Scientist: The target is an HPt domain-containing protein from Geoalkalibacter, and its largely helical surface mixes charged, polar and hydrophobic side chains. How does an antibody Fv cover the greasy parts without leaving a charge buried and unpaired?

The target sequence: MSSNTLPPPVDLTDLIEDLGSQKSVISSLIEQFNIDCPRYVRTLNEAICQKDGAKIEKTAHSMKSLLGIFQALQAYALAEEVEQRGRENKFEGIDALAVELNQEVERVQTYLARF

The starting Fv: VH: EVQLVQSGPELKKPGASVKVSCKASGYTFTSYFMNWVRQAPGQGLEWMGWISTNSGRPTYADDFKGRFVFSLDTSVSTAYLQISSLKAEDTAVYYCERLDKDDNWGQGTLVTVSS VL: DIQVTQSPSSLSASVGDRVTITCITSTDIGLQMNWYQQKPGKVPKLLISGFLDLQPGVPSRFSGSGSGTDFTLTISSLQPEDVATYYCLQDYNDHFTFGQGTKVEIK

A model of the two together, with the target as the first chain:
């Protein structure tokens, strides 16, 4: 799969318009994302291994909040599906979904890395 | 203070292998991807790929799929580059670089491949 | 992979001259172009990050411009300490690409 055929992983238009002259605030949000999101991915993977639906739901919900800051719609949609599966204790195929979510989160991270 | 300290220079014969280390300090290792960049003598910079320090998932530039392997030891905050079946054209300086805007590079590791 | 074509490969200019270096990409990358300076024997130094941000401590004579596929690094008044090789780097997708570099010398 070529990544150059995908839409951008984030949409920063509104964030830049709202905070454009406050680049230190935008950089702080990205730094916090870089700290929190990898931690949530690890927590999610642990919860999946334990088949802990409540923890899966809670972790995915937290990831959605971070992803929403940057309007990372593709990663957000994946996190939303993971959240729903956790809520319903539906674990079939959830490993593959979590891999897809992590890869999309990594796209967000690399896209934002030098902003 | 963020530091990336790479292993020392290597002199190898064609067909051998080499493993370059990049030890990170001064930050949370798993929060930032690690880039690898090559520079042959008198030549430009080439992006080789990155590794997610959280997931361990590598991404390689097309020209570096095969003999080049990225790996991690998170217990000692160290990233590794292994090059197998060394060729004369692998002679270069190899850099690790933390993937962010703060511009943190290792000092480079010269690998010389000579008969 | 996104191709990046950097020009010129070298240039020679006088102190005080305006210098421009161009990178053209094979596909639209928005504002995701970065510029590095490398002096002989040194590690590369980031001058301008994506979205045209000048890095802290970089002199204001350096600026980036462009979007989409055409990007320019400008040195408004070349100084002796600017002798270096300059590289652009696109980081739009998960496969990054350096330009081949532009060596800048003083006449």
């Amino acid at each position: 799969m070529s990544s150059n055929t995908l839409p951008p992983p984030v949409d920063l238009t509104d964030l830049i318009e709202d905070l454009g002259s406050q680049k230190s605030v935008i950089s702080s949000l990205i730094e916090q994302f870089n700290i929190d999101c990898p931690r949530y991915v690890r927590t999610l993977n642990e919860a999946i291994c334990q088949k802990d639906g409540a923890k899966i739901e809670k972790t995915a919900h937290s990831m959605k909040s971070l992803l929403g800051i940057f309007q990372a719609l593709q990663a957000y949609a994946l996190a939303e599906e993971v959240e729903q599966r956790g809520r319903e204790n539906k674990f079939e195929g959830i490993d593959a979904l979590a891999v897809e979510l992590n890869q999309e989160v990594e796209r967000v991270q690399t896209y934002l890395a030098r902003f | 203070e963020v530091q990336l300290v790479q292993s020392g220079p290597e002199l190898k014969k064609p067909g051998a292998s080499v493993k370059v280390s990049c030890k990170a300090s001064g930050y949370t290792f798993t929060s930032y991807f690690m880039n690898w960049v090559r520079q042959a003598p008198g030549q430009g910079l080439e992006w080789m790929g990155w590794i997610s320090t959280n997931s361990g998932r590598p991404t390689y530039a097309d020209d570096f799929k095969g003999r080049f392997v990225f790996s991690l030891d998170t217990s000692v905050s160290t990233a590794y580059l292994q090059i197998s079946s060394l060729k004369a054209e692998d002679t270069a300086v190899y850099y690790c670089e933390r993937l962010d805007k703060d511009d943190n590079w290792g000092q480079g590791t010269l690998v010389t491949v000579s008969s | 992979d996104i191709q990046v074509t950097q020009s010129p490969s070298s240039l020679s200019a006088s102190v005080g001259d305006r210098v421009t270096i161009t990178c053209i990409t094979s596909t639209d990358i928005g504002l995701q172009m970065n510029w590095y300076q490398q002096k002989p024997g040194k590690v590369p130094k980031l001058l301008i990050s994506g979205f045209l941000d000048l890095q802290p401590g970089v002199p204001s004579r350096f600026s980036g411009s462009g979007s989409g596929t055409d990007f320019t690094l400008t040195i408004s008044s070349l100084q002796p300490e600017d002798v270096a090789t300059y590289y652009c780097l696109q980081d739009y997708n998960d496969h990054f690409t350096f330009g081949q570099g532009t060596k800048v010398e003083i006449k």

Colleague: The structures and every shift in binding come from computation, and no measurement confirms them. Numbering is sequential along each chain. Antibody residues carry VH or VL, and all others are the target's. Each mutant is compared with the parent, the best design so far.

Scientist: What about VH F33->L/S52->D? VH F33 lies against E106, Q109 and T110, and VH S52 hydrogen-bonds to E106.

Colleague: Predicted affinity decreases sharply, and no reliable complex emerges. Leucine offers less surface and aspartate may repel E106, but their effects can't be separated.

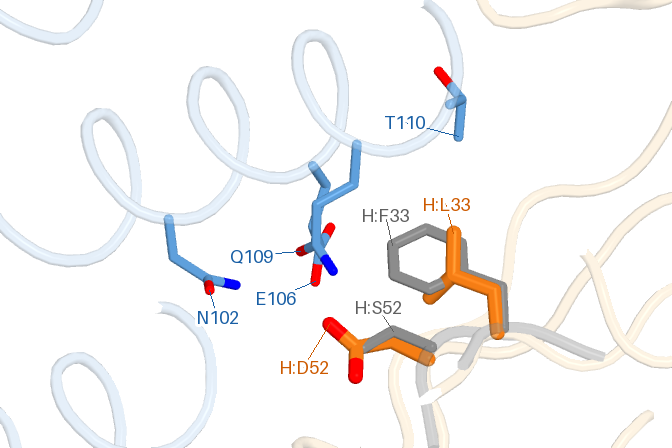
VH F33->L/S52->D overlaid on the parent's pose near E106, Q109 and T110, with old side chains gray, new ones orange and target residues blue. Dashes in these pictures mark polar contacts in a single prediction; the text follows the consensus of the predictions, so the two can differ.

Scientist: And VH Y32->S/VL S49->L? VH Y32 grazes E31 and N34, while VL S49, in the framework, touches R114 and hydrogen-bonds to its backbone.

Colleague: That is predicted to be very damaging, leaving the binding mode uncertain. Leucine lacks serine's hydroxyl and may crowd R114, though losing the tyrosine could also matter.

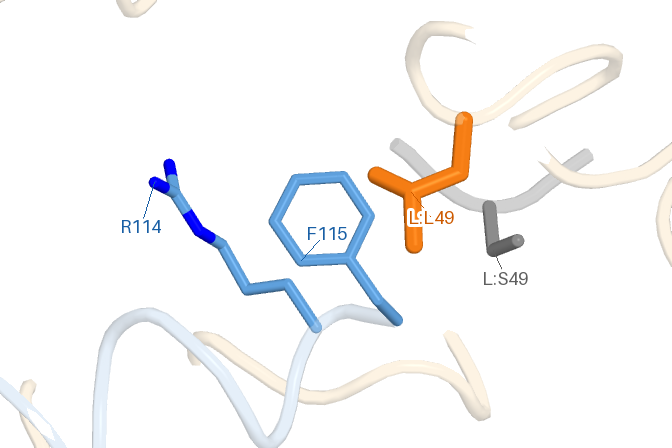
VL S49->L beside R114 and F115.

Scientist: Take VL F51->V/D53->N/N93->A. VL F51 contacts L12 and F115, VL D53 forms a salt bridge with K23, and VL N93 touches S3.

Colleague: Predicted affinity falls steeply, with no dependable placement on the target. A ring, a charge and an amide disappear together, so none can be singled out.

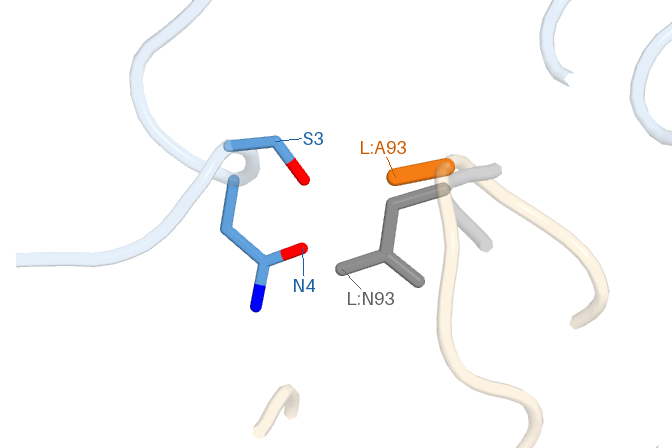
VL N93->A near S3 and N4.

Scientist: What does VL D94->G do? That CDR-L3 aspartate hydrogen-bonds to S3.

Colleague: Predicted affinity increases greatly, and this becomes the parent. Glycine only brushes T110, but VL Y92 now hydrogen-bonds to the L6 backbone, VL N93 bonds to R107, and VH W50 reaches E106. The VH S55 bond to E106 and the VL I2 contact with N4 are lost. Shedding the charge or adding flexibility probably lets the loop settle differently.

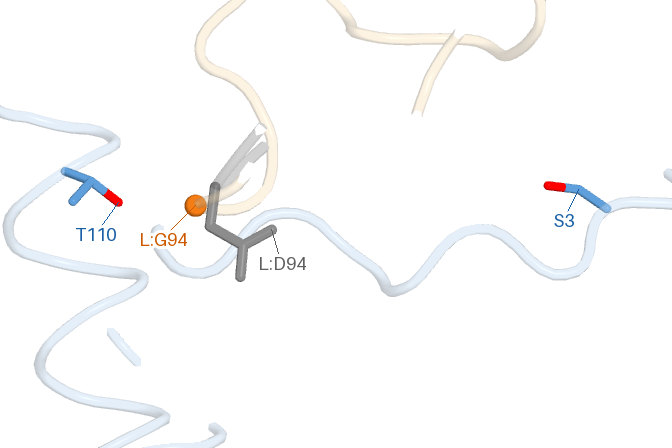
VL D94->G with S3 and T110.

Scientist: Now VH N54->Y/VL N93->D. VH N54 touches P38 and hydrogen-bonds to R42, while VL N93 touches L6 and bonds to R107.

Colleague: The pair is predicted to be advantageous and carries forward. Tyrosine covers P38, V41 and Q109, hydrogen-bonding to the last, and VL Q32 picks up F115. The aspartate hardly reaches R107. A ring with a polar tip seems well suited to that mixed patch, although neither change is tested alone.

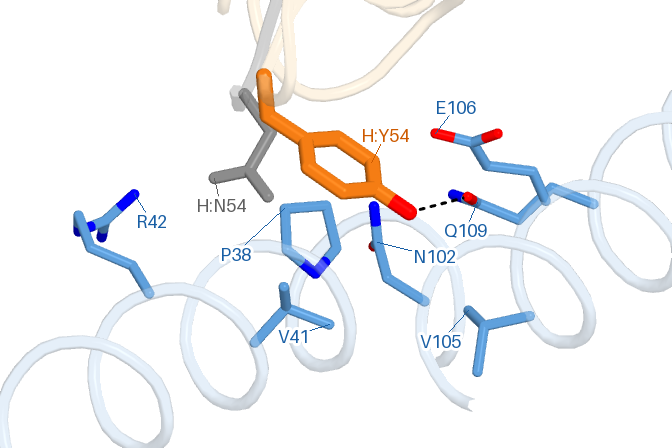
VH N54->Y among P38, V41, R42 and Q109.

Scientist: How about VH T30->N/VL Q32->D? VH T30 skims P38. VL Q32 rests on Y111 and F115 and hydrogen-bonds to the Y111 backbone.

Colleague: There is a large decrease in predicted affinity. Asparagine still skims P38 and aspartate still meets both rings, but the backbone bond is gone. I suspect the aspartate, which cannot donate that bond and puts a charge against aromatics, but the pairing leaves this open.

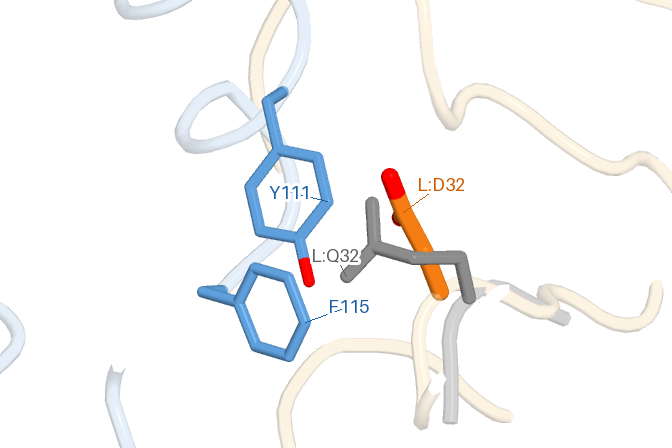
VL Q32->D next to Y111 and F115.

Scientist: In CDR-H3, VH L99 sits against T110 and A113. What happens with VH L99->F?

Colleague: It is predicted to be highly damaging. The ring keeps both contacts and adds R114, and VH K101 gains a bond to the F115 backbone, but the backbone hydrogen bond between VL G50 and R114 disappears. The extra bulk may nudge R114 out of place.

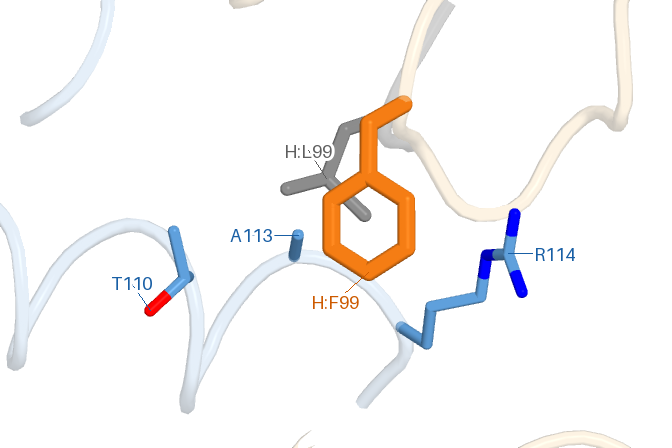
VH L99->F with T110, A113 and R114.

Scientist: And VL F51->L? In this parent, the CDR-L2 ring touches I16, K23, I26 and F115.

Colleague: That is predicted to be tolerated, with no real gain, so the parent stays. Leucine retains I16 and F115 while giving up the other two. A hydrophobic side chain of that size apparently suffices.

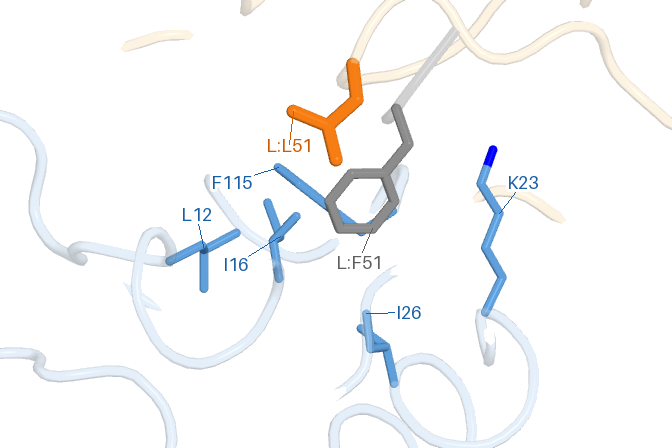
VL F51->L amid I16, K23, I26 and F115.

Scientist: What of VH F33->K/VL F51->V? The first ring covers E106, Q109 and T110, and the second has the contacts just described.

Colleague: Predicted affinity decreases heavily, and the model finds no convincing arrangement. Lysine might pair with E106 in principle, but it lacks a flat packing face, and valine may be too short for its patch. Either could be responsible.

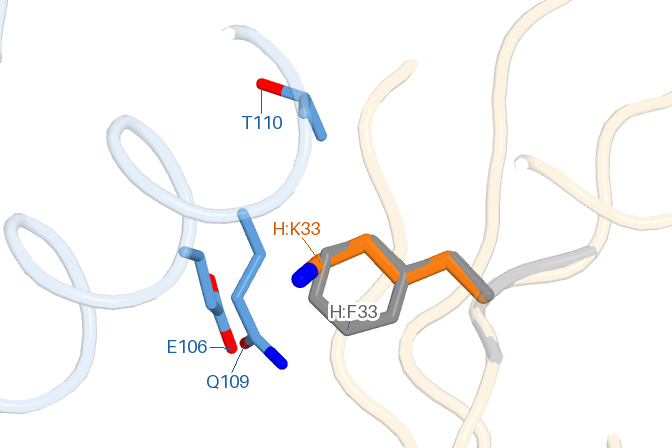
VH F33->K superimposed on the parent's pose by E106, Q109 and T110.

Scientist: Suppose VH F33->Q alone replaces that ring over E106, Q109 and T110.

Colleague: Predicted affinity decreases. Glutamine hydrogen-bonds to Q109 but loses the ring's packing. VL Y92 gains T5, while the VL Q32 contact with F115 and the VL G50 bond to R114 vanish. One polar bond seems poor compensation for a broad face against the helix.

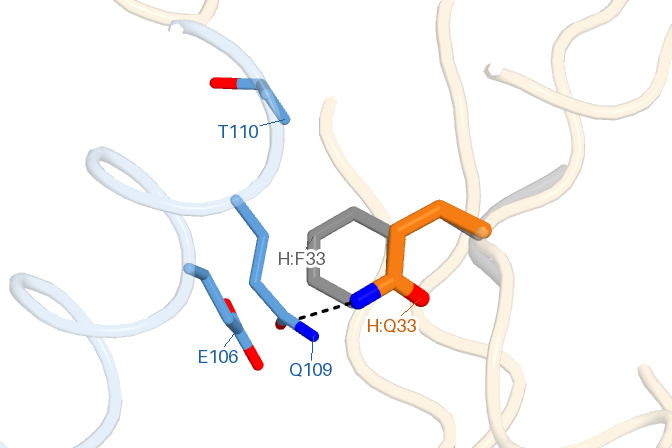
VH F33->Q facing E106, Q109 and T110.

Scientist: Consider VH S31->T/Y32->A/D100->S. All three make only glancing contact: VH S31 with N34 and I35, VH Y32 with N34, and VH D100 with A113 and R114.

Colleague: The combination is predicted to be damaging. Threonine and alanine make no lasting contact, and serine stays marginal. VH R57 gains packing on E106, but VL loses contacts with F115, R114 and K23. Some of the original residues may support loop shape, though the contacts don't say which.

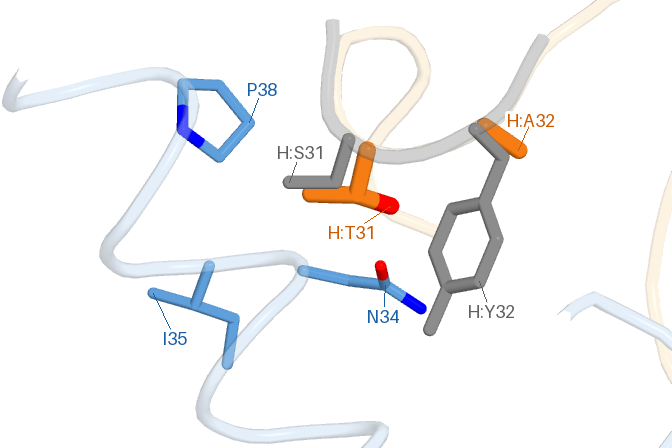
VH S31->T/Y32->A near N34, I35 and P38.

Scientist: VL G30, in CDR-L1, has no persistent contact with the target. How does VL G30->Q fare?

Colleague: Predicted affinity is essentially unchanged, and the parent remains. Glutamine reaches P8 and hydrogen-bonds to Y111. Perhaps those contacts only repay the cost of ordering a flexible side chain and stripping its water.

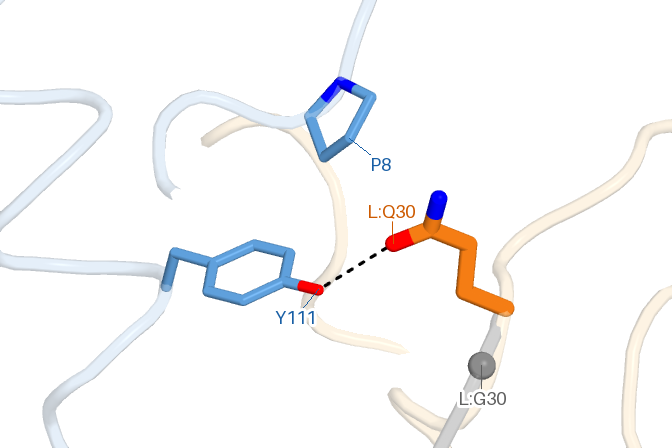
VL G30->Q with P8 and Y111.

Scientist: What about VL S49->E, replacing the serine that touches R114 and bonds to its backbone?

Colleague: The prediction is a severe decrease in affinity, with no trustworthy pose. Despite the nearby arginine, this position seems to need a small hydroxyl. Glutamate, like the earlier leucine, is larger and cannot make the same bond.

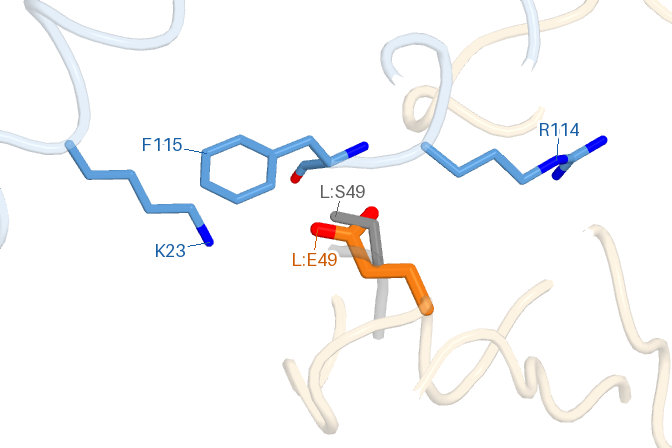
VL S49->E near K23, R114 and F115.

Scientist: And VL D91->R? That CDR-L3 aspartate forms a salt bridge with R114.

Colleague: It is predicted to be strongly damaging, and the complex is no longer well defined. Reversing the charge probably turns an attraction into a repulsion, while adding bulk where R114 needs room.

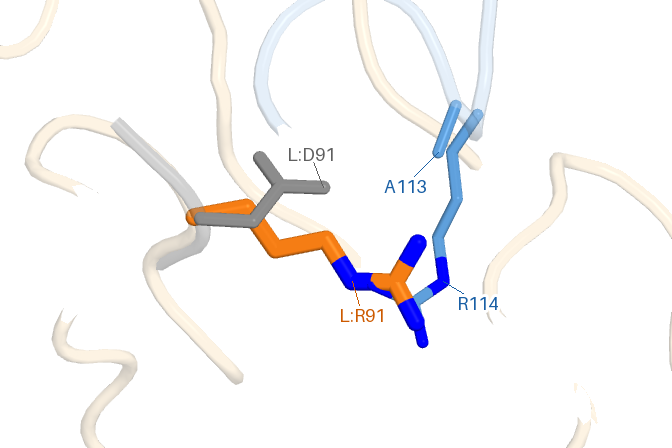
VL D91->R laid onto the parent's pose beside A113 and R114.

Scientist: VH S52, in CDR-H2, now only just reaches E106. What does VH S52->R give?

Colleague: A large drop in predicted affinity, without a credible docking geometry. VH R57 already pairs with E106, and another arginine may simply not fit. Aspartate here was also part of a much poorer mutant, so a small neutral residue looks safest.

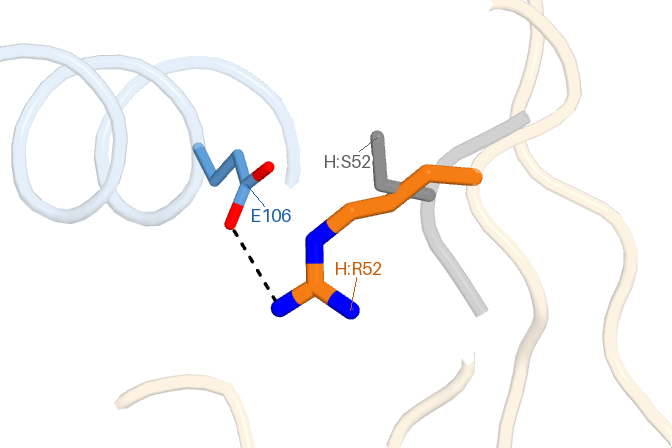
VH S52->R beside E106.

Scientist: Take VH S31->T/VL G30->Q/VL F51->L. VH S31 grazes N34 and I35, VL G30 has no regular partner, and VL F51 touches I16, K23, I26 and F115.

Colleague: Predicted affinity increases, making this the new parent. Threonine packs against N34 and I35, glutamine against P8, and leucine against I16 and F115, while VH R57 adds packing on E106. Both VL changes were neutral alone, so threonine's extra methyl may help, or the three may cooperate. Its earlier appearance in a poorer mutant shows how much context can matter.

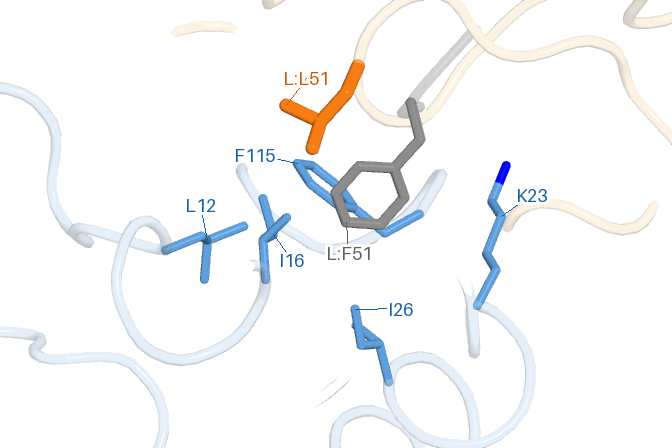
VL F51->L with I16, K23, I26 and F115 around it.

Scientist: And VL L31->G? That CDR-L1 leucine makes no sustained contact with the target.

Colleague: Predicted affinity decreases dramatically. Glycine makes no contact either, yet VL L51 loses I16, VL G50 loses its bond to R114, and VH R57 loses its packing on E106. The leucine probably braces the loops from within.

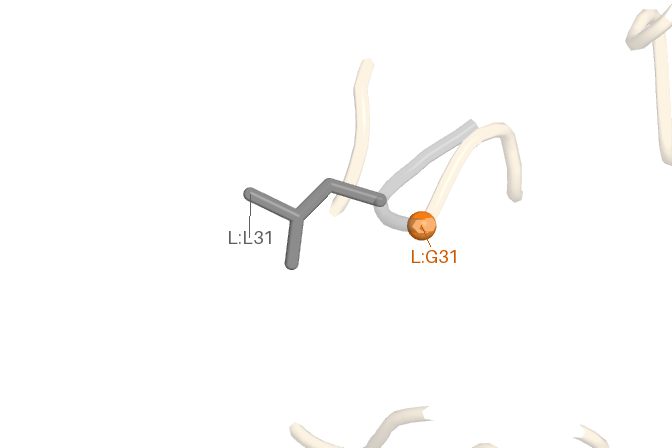
VL L31->G, with no target residue near enough to show.

Scientist: Which design comes out best overall?

Colleague: The one carrying VH S31->T/N54->Y and VL G30->Q/F51->L/N93->D/D94->G. Its predicted affinity is far above that of the start, and its interface is modelled with confidence.

Its sequence: VH: EVQLVQSGPELKKPGASVKVSCKASGYTFTTYFMNWVRQAPGQGLEWMGWISTYSGRPTYADDFKGRFVFSLDTSVSTAYLQISSLKAEDTAVYYCERLDKDDNWGQGTLVTVSS VL: DIQVTQSPSSLSASVGDRVTITCITSTDIQLQMNWYQQKPGKVPKLLISGLLDLQPGVPSRFSGSGSGTDFTLTISSLQPEDVATYYCLQDYDGHFTFGQGTKVEIK

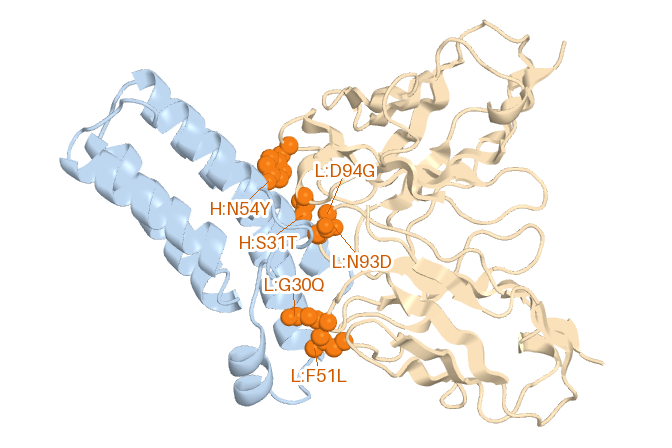
The final complex, with the target pale blue, the binder pale orange and side chains differing from the start as orange spheres.

Scientist: So what does this target want from a binder?

Colleague: The predictions favor a snug, acidic pocket for R114. VH E97 and VL D91 supply salt bridges, VL Y36 a hydrogen bond, and VL S49 and VL G50 bonds to its backbone. Nearby, they favor leucine over phenylalanine at VH 99, a hydrogen-bond donor at VL 32 for the Y111 backbone, and leucine or phenylalanine at VL 51 against I16 and F115.

Along the helices they favor rings: VH F33 over E106, Q109 and T110, and probably VH Y54 over P38 and V41. VH R57 pairs with E106, and VL D53 with K23. Glycine at VL 94 gives the largest predicted gain, apparently by letting VL Y92 settle against the target's N-terminal stretch.

They argue against crowding R114 or facing it with positive charge, placing large charged residues at VL 49 or VH 52 merely because an opposite charge is close, trading VH F33 for a polar side chain, and stripping away a likely support such as VL L31.